User: Which surface of the target does this nanobody cover? The target is the ParE toxin of the parDE type II toxin-antitoxin system from Cyclonatronum.

Target: MRVTFQPAAQKEMFESVAYYEQKDHGLGSKFLYEIDSTLSLISAYPESGTLLNAYARRVLLKGFPFGVVYRIYNNQIVILAIMHLRRKPNYWVKRS

Starting nanobody: EVQLVESGGGLVQAGGSLRLSCAASGFTPEFIMDTWYRQAPGKEREWVAAIYFTGRTSYADSVKGRFTISRDNSKNTVYLQMNSLKPEDTAVYYCNVWALGRNSRLGRYWGQGTQVTVSS

Folding the sequences together gives this model.
Amino acid sequence: MRVTFQPAAQKEMFESVAYYEQKDHGLGSKFLYEIDSTLSLISAYPESGTLLNAYARRVLLKGFPFGVVYRIYNNQIVILAIMHLRRKPNYWVKRS
Amino acid sequence: EVQLVESGGGLVQAGGSLRLSCAASGFTPEFIMDTWYRQAPGKEREWVAAIYFTGRTSYADSVKGRFTISRDNSKNTVYLQMNSLKPEDTAVYYCNVWALGRNSRLGRYWGQGTQVTVSS
């Protein structure tokens, strides 16, 4: 199933990569590797994520305090957020 | 498909300079981060420098003050300016790029490597 990013989710991913790489060399690449693995899981098993509401699901990243928030729409996976788990739970709900 | 081509390696005397290039071809992905790595014979691959989509940069302690990473977005090319080269900088240098490609597909791409040899 095809994967697309909401612009705000893409920005969140990019900024988080920069943060981790500045903190420790190679950590940004490790974060991206875990994102890629999680997207592959979601693409293969779109309904495996925990339901957050009527339409959105979440899969937690291995080794990082983040979740991939997504929905299934028009036979595509739409990434709504690359969410740090300490943020307010519903800040992304206006994204479609 | 995105392909990376490194160039600019060669033989140089200690104290000399080289500029490495890593040029992307194919479709134009959204750049996340470019990283230079190096690997000397019989040693593990070593991280050298990175540049992010924000323009921020970071460097390994062993190259700080001597190496400068930069990017020309109009050419989809990343550069590594290497000054005050030392024999211990001798290695194959690899460009690694994380980018968001067509259909928001996240991809990690490697170049073939370019040899840098610093003679004493």

Expert: It covers a helical face, including target F14, V17, E21 and L32, and the neighboring stretch from R2 to F5. Numbering runs sequentially along each chain, without an antibody scheme. Every structure and outcome here is computed, with nothing measured.

User: Binder W98 hydrogen-bonds to target S29 and lies against L32 and Y33, while binder L100 touches target F5, Q10, M13 and F14. What does W98->L + L100->D do?

Expert: The predicted effect is strongly negative, and no reliable pose emerges. Shrinking the aromatic residue and putting a charge on a largely nonpolar patch could each contribute.

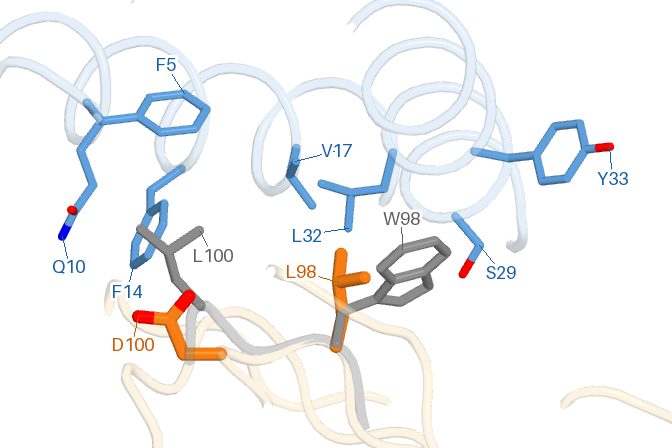
W98->L + L100->D overlaid on the parent pose near target F14 and Y33, with old side chains gray, new ones orange and target residues blue. These views use one predicted model apiece and draw its polar contacts as dashes; the discussion ignores those that don't recur across predictions.

User: And S104->W + R108->D? Binder S104 touches target T4 and F5, hydrogen-bonding to the latter's backbone; binder R108 grazes target S29.

Expert: This is predicted to diminish binding. The variant's placement is uncertain, so contacts cannot distinguish added bulk from charge reversal as the cause.

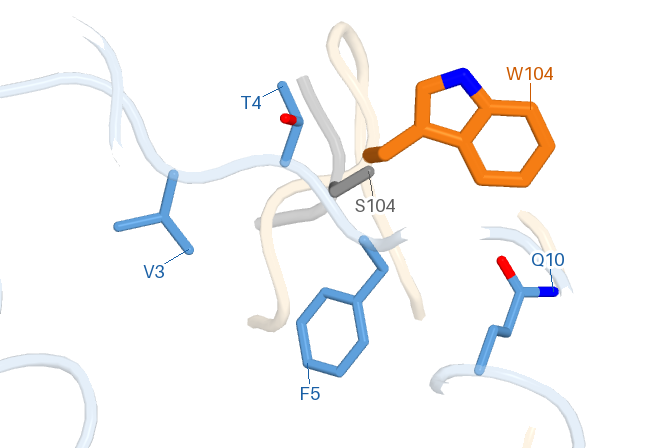
S104->W beside target T4 and F5.

User: What about R56->I + L100->Y? The arginine rests on target Q22, the leucine on the patch around target M13.

Expert: The modelled interface deteriorates sharply, leaving no dependable pose. Tyrosine may be too large for that patch, though losing the arginine could also matter.

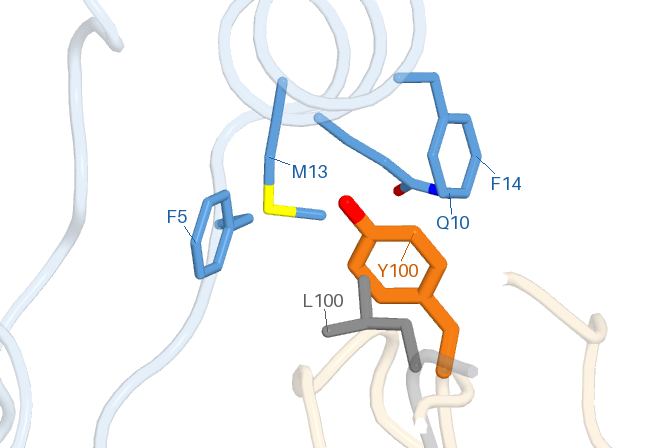
L100->Y near target M13 and F14.

User: Binder I32 meets target F14, V17 and L32, binder Y52 meets target E21, and binder A50 has no lasting contact. How does I32->W + A50->H + Y52->R fare?

Expert: It is predicted to be very damaging, with no clear docking arrangement. Crowding by tryptophan is one possible cause.

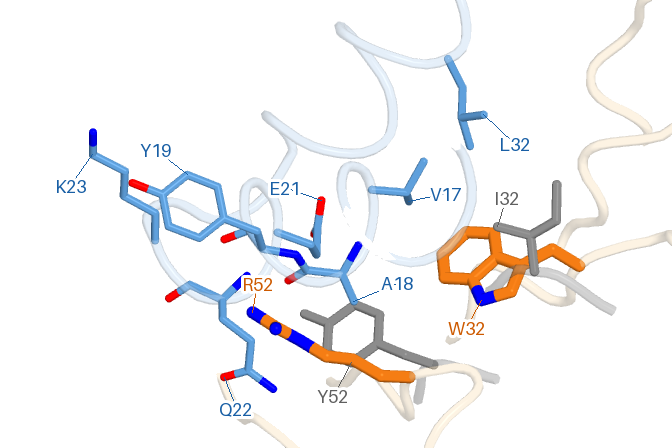
I32->W + Y52->R overlaid on the parent pose near target V17 and E21.

User: What of I32->L + L100->I, where both original residues touch target F14?

Expert: The pair is predicted to be tolerated, with no gain, so the parent sequence stays. Binder position 32 loses target V17 and position 100 loses target F5, but both keep F14. Similar size and hydrophobicity probably preserve enough of the fit.

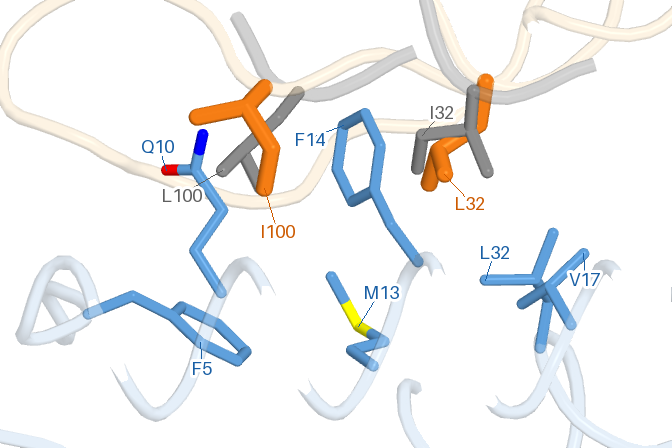
I32->L + L100->I around target M13, F14 and V17.

User: And Y52->L + R105->E? The tyrosine lies against target E21; the arginine has no consistent partner.

Expert: The modelled interface improves greatly, and this becomes the parent sequence. Binder L52 touches target A18 and E21, binder E105 forms a salt bridge with target R2, and binder S58 gains a hydrogen bond to target E21. Swapping a like charge for an opposite one near R2 plausibly helps, but neither change is tested alone.

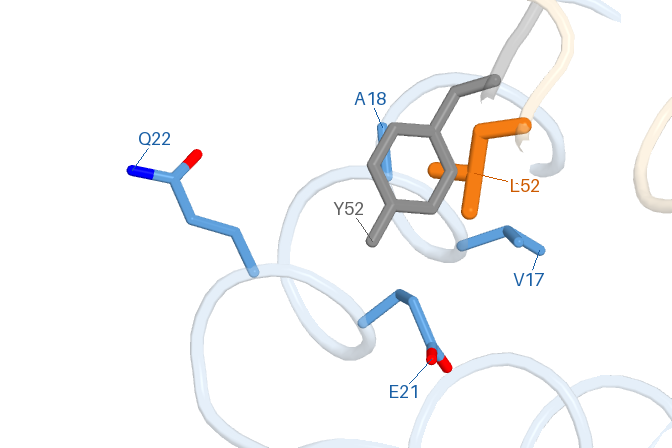
Y52->L beside target A18 and E21.

User: Binder L52 now touches target A18 and E21, and binder F53 touches target F14 and A18. What follows from L52->V + F53->L?

Expert: The predicted effect is negative. Both smaller side chains lose target A18, suggesting that reach matters here.

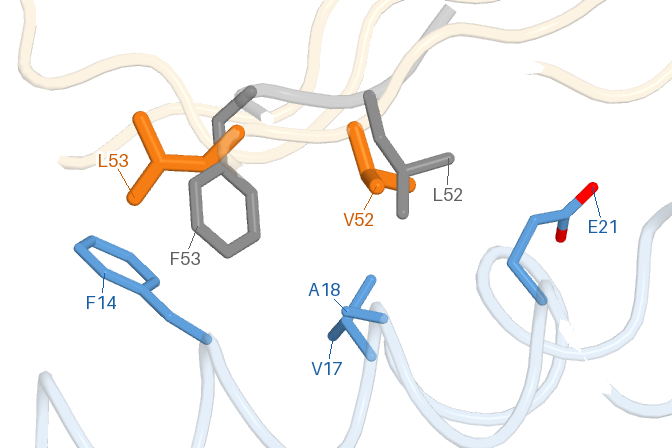
L52->V + F53->L near target F14, A18 and E21.

User: Consider M33->N + Y59->H + E105->L. The methionine contacts target E21 and S29, the tyrosine skims H25, and the glutamate pairs with R2.

Expert: Binding is predicted to diminish. Binder L105 touches target R2 and T4 but cannot form a salt bridge, binder N33 only brushes target L32, and binder H59 has no stable contact. Lost packing and charge pairing may share the blame.

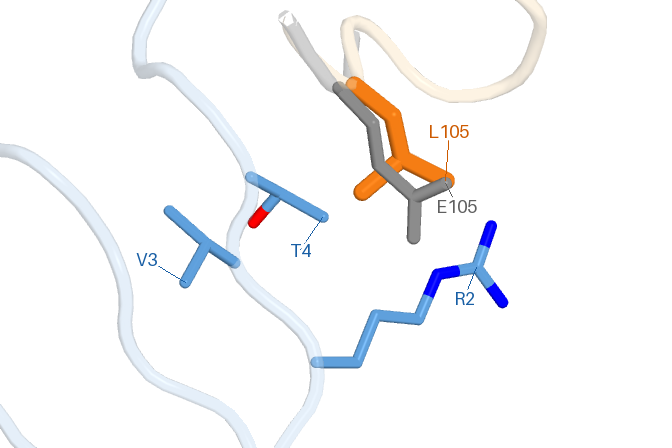
E105->L beside target R2 and T4.

User: Binder N103 hydrogen-bonds to target R2, and binder S104 pairs backbone to backbone with target F5. What about N103->F + S104->I?

Expert: The predicted effect is neutral, and the parent sequence is retained. Binder F103 leans on target R2, and the backbone bond survives, presumably because it needs no particular side chain. Binder E105 loses its salt bridge; the contacts do not explain why that costs so little.

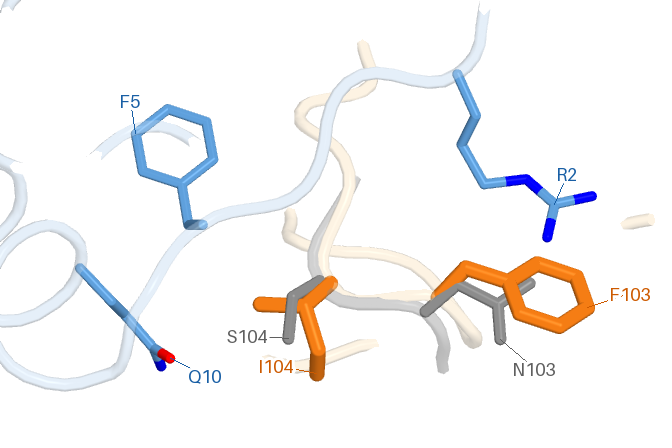
N103->F + S104->I near target R2 and F5.

User: And N103->Y + L106->V? The asparagine bonds to target R2, while the leucine sits against target M13, D36 and L39.

Expert: The modelled interface deteriorates. Binder Y103 touches target R2 without the hydrogen bond, and binder V106 contacts target F5, M13 and L39. Hydrogen bonds from binder S58 and the S104 backbone also vanish, which may account for the decline.

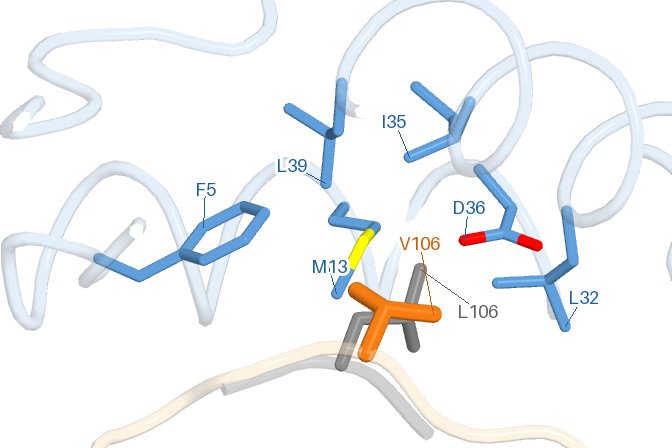
L106->V among target F5, M13 and L39.

User: What does M33->A + S104->D + R108->Y do? The methionine meets target E21 and S29, the serine bonds to F5, and the arginine hardly reaches S29 and Y33.

Expert: It is predicted to be highly damaging, and no trustworthy pose results. Alanine may leave a gap where methionine packs, although the other changes could contribute.

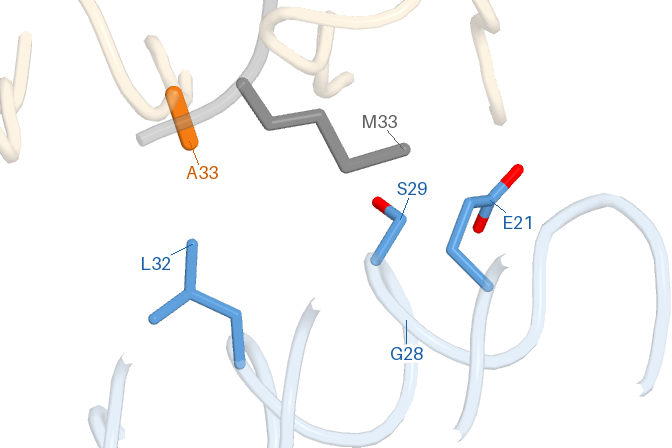
M33->A near target E21, S29 and L32.

User: How about I32->Q + E105->F, replacing the isoleucine on target F14, V17 and L32 and the glutamate paired with target R2?

Expert: Predicted binding falls steeply, with no settled pose. A polar amide probably suits that hydrophobic patch poorly, and phenylalanine offers no negative charge.

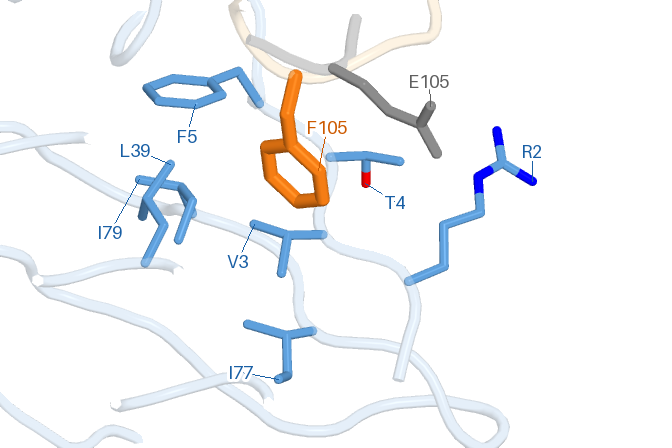
E105->F overlaid on the parent pose near target R2 and T4.

User: And I32->G + L106->Y, at that same isoleucine and the leucine touching target M13, D36 and L39?

Expert: The predicted effect is severely negative, and the nanobody shifts. Binder Y106 hydrogen-bonds to target V3 and D36, but binder G32 makes almost no contact. The new bonds apparently cannot offset the packing lost here and elsewhere.

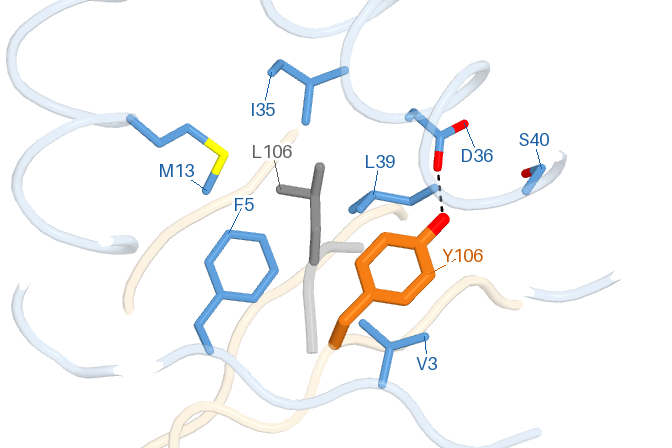
L106->Y near target V3, D36 and L39.

User: Binder I32 and L100 share target F14, while binder L100 and L106 share target M13. What happens with I32->F + L100->H + L106->P?

Expert: The modelled interface deteriorates badly, and placement becomes unreliable. Rings may fit poorly where aliphatic side chains sit, and proline could distort the loop.

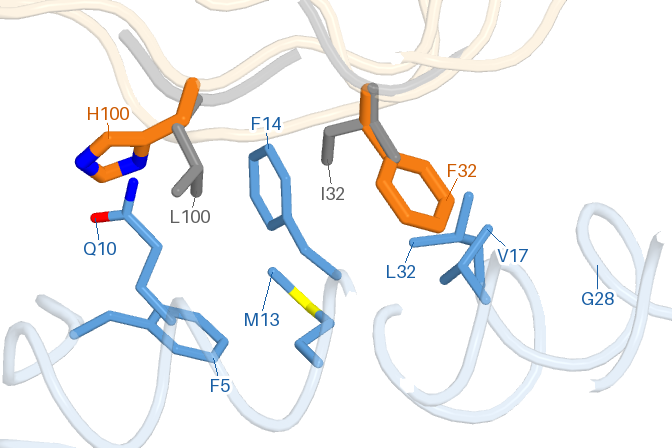
I32->F + L100->H overlaid on the parent pose near target M13 and F14.

User: What about N103->D + S104->G, at the residues hydrogen-bonded to target R2 and F5?

Expert: This is predicted to boost binding substantially and becomes the parent sequence. Binder D103 adds a second salt bridge to target R2, while binder G104 keeps the backbone bond to target F5. Charge pairing and glycine's backbone freedom may both help, but their shares are unknown.

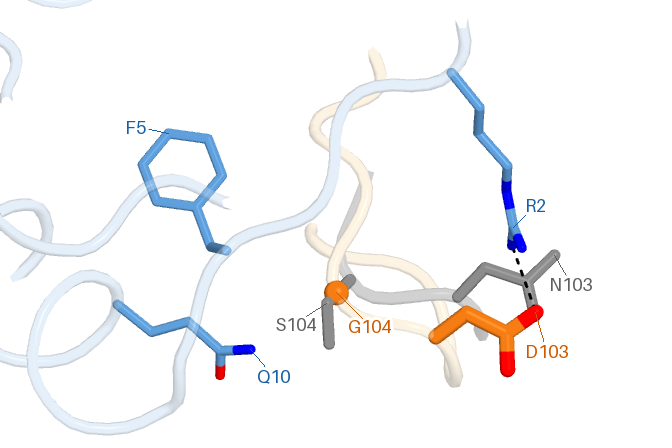
N103->D + S104->G beside target R2 and F5.

User: And I32->T + S58->Y + G104->V? The isoleucine covers the patch around target V17, the serine hydrogen-bonds to target E21, and the glycine to F5.

Expert: The combination is predicted to be very damaging, with no convincing pose. Threonine's polarity or tyrosine's bulk could be responsible. Valine's size is a less obvious culprit, since an earlier variant tolerates isoleucine there.

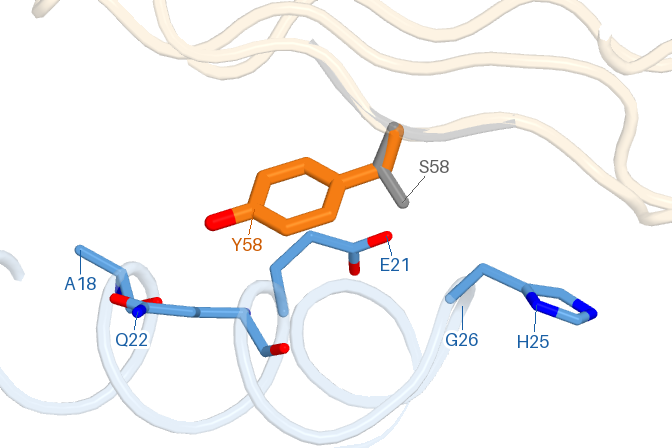
S58->Y overlaid on the parent pose near target E21 and H25.

User: Binder E30 touches target F14, and binder W98 spans target L32, Y33 and D36. How does E30->R + W98->R fare?

Expert: It is predicted to diminish binding greatly. Binder R30 still touches target F14. Binder R98 forms a salt bridge with target D36 but loses the tryptophan's packing, probably a poor trade.

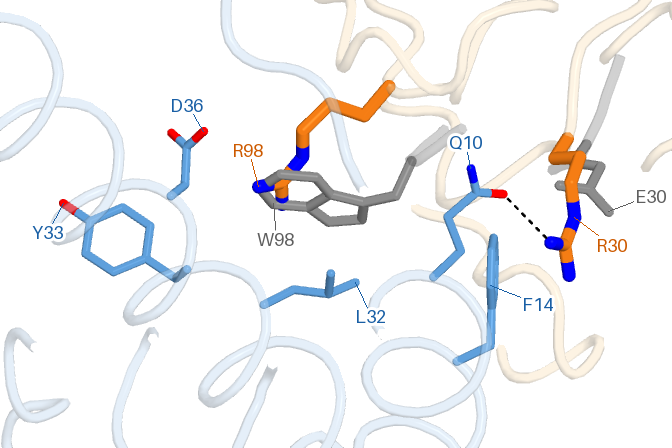
E30->R + W98->R near target F14, Y33 and D36.

User: What of E30->R + F31->I + T54->N? The glutamate rests on target F14, the phenylalanine just grazes it, and the threonine has no regular partner.

Expert: This variant is predicted to be advantageous and becomes the parent sequence. Binder R30 adds a hydrogen bond to target Q10, while binder I31 and N54 only brush target F14 and A18, respectively. The bond may help, though it is not isolated. The result also points to W98->R as the previous variant's likely problem.

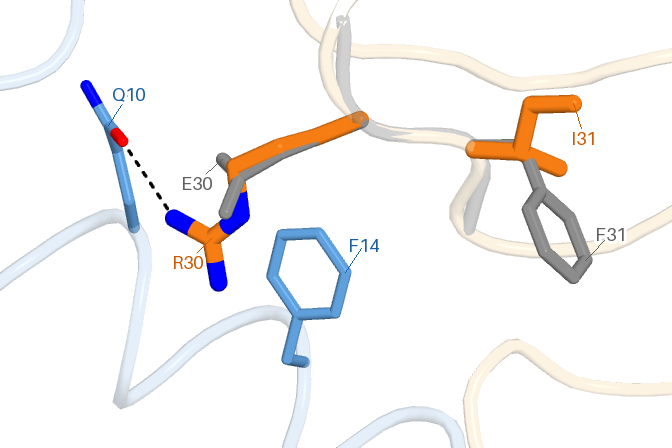
E30->R + F31->I beside target Q10 and F14.

User: And L52->K + F53->Y + R56->T? The leucine contacts target A18 and E21, the phenylalanine F14 and A18, and the arginine skims Q22.

Expert: The predicted effect is strongly negative. Binder K52 adds a hydrogen bond to target Q22, binder Y53 reaches target E15, and binder T56 stays marginal. These contacts do not explain the drop, though packing lost by binder M33 and W47 may contribute.

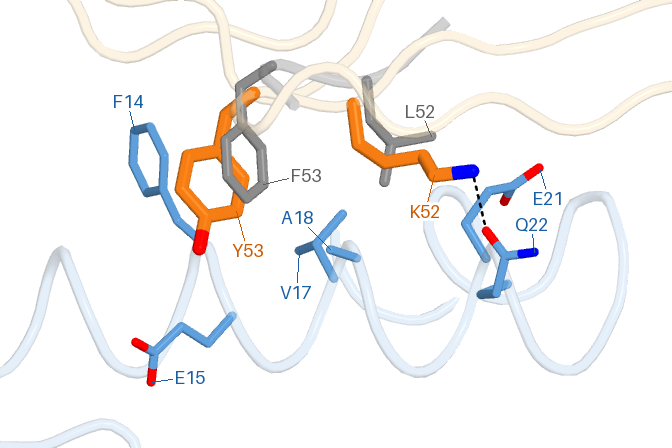
L52->K + F53->Y near target E15, A18 and Q22.

User: Which design comes out best overall, and what does this target want?

Expert: The best carries E30->R + F31->I + Y52->L + T54->N + N103->D + S104->G + R105->E. It has a confidently modelled interface and is predicted to bind far better than the start.

Final nanobody: EVQLVESGGGLVQAGGSLRLSCAASGFTPRIIMDTWYRQAPGKEREWVAAILFNGRTSYADSVKGRFTISRDNSKNTVYLQMNSLKPEDTAVYYCNVWALGRDGELGRYWGQGTQVTVSS

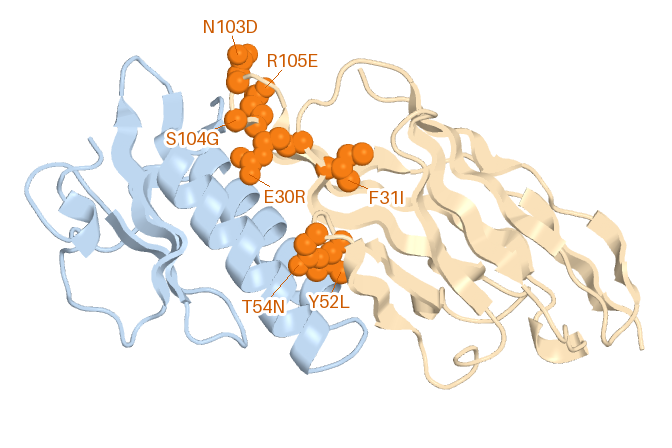
The whole final complex, with the target pale blue, the binder pale orange and side chains differing from the start as orange spheres.

The predictions favor a hydrophobic center on the target's helices: medium aliphatic side chains at binder positions 32, 100 and 106, methionine at 33, and tryptophan at 98 across target L32 and Y33. Binder L52 and F53 extend that packing to target A18.

At the edges, they favor acidic residues at binder 103 and 105 around target R2, a backbone hydrogen bond from binder 104 to target F5, and hydrogen bonds from binder R30 and S58 to target Q10 and E21, respectively.

They disfavor variants that put polar groups or rings at binder 32 or 100, strip away central side chains, or trade broad packing for one salt bridge. Because every variant combines changes, these preferences for individual positions remain inferences.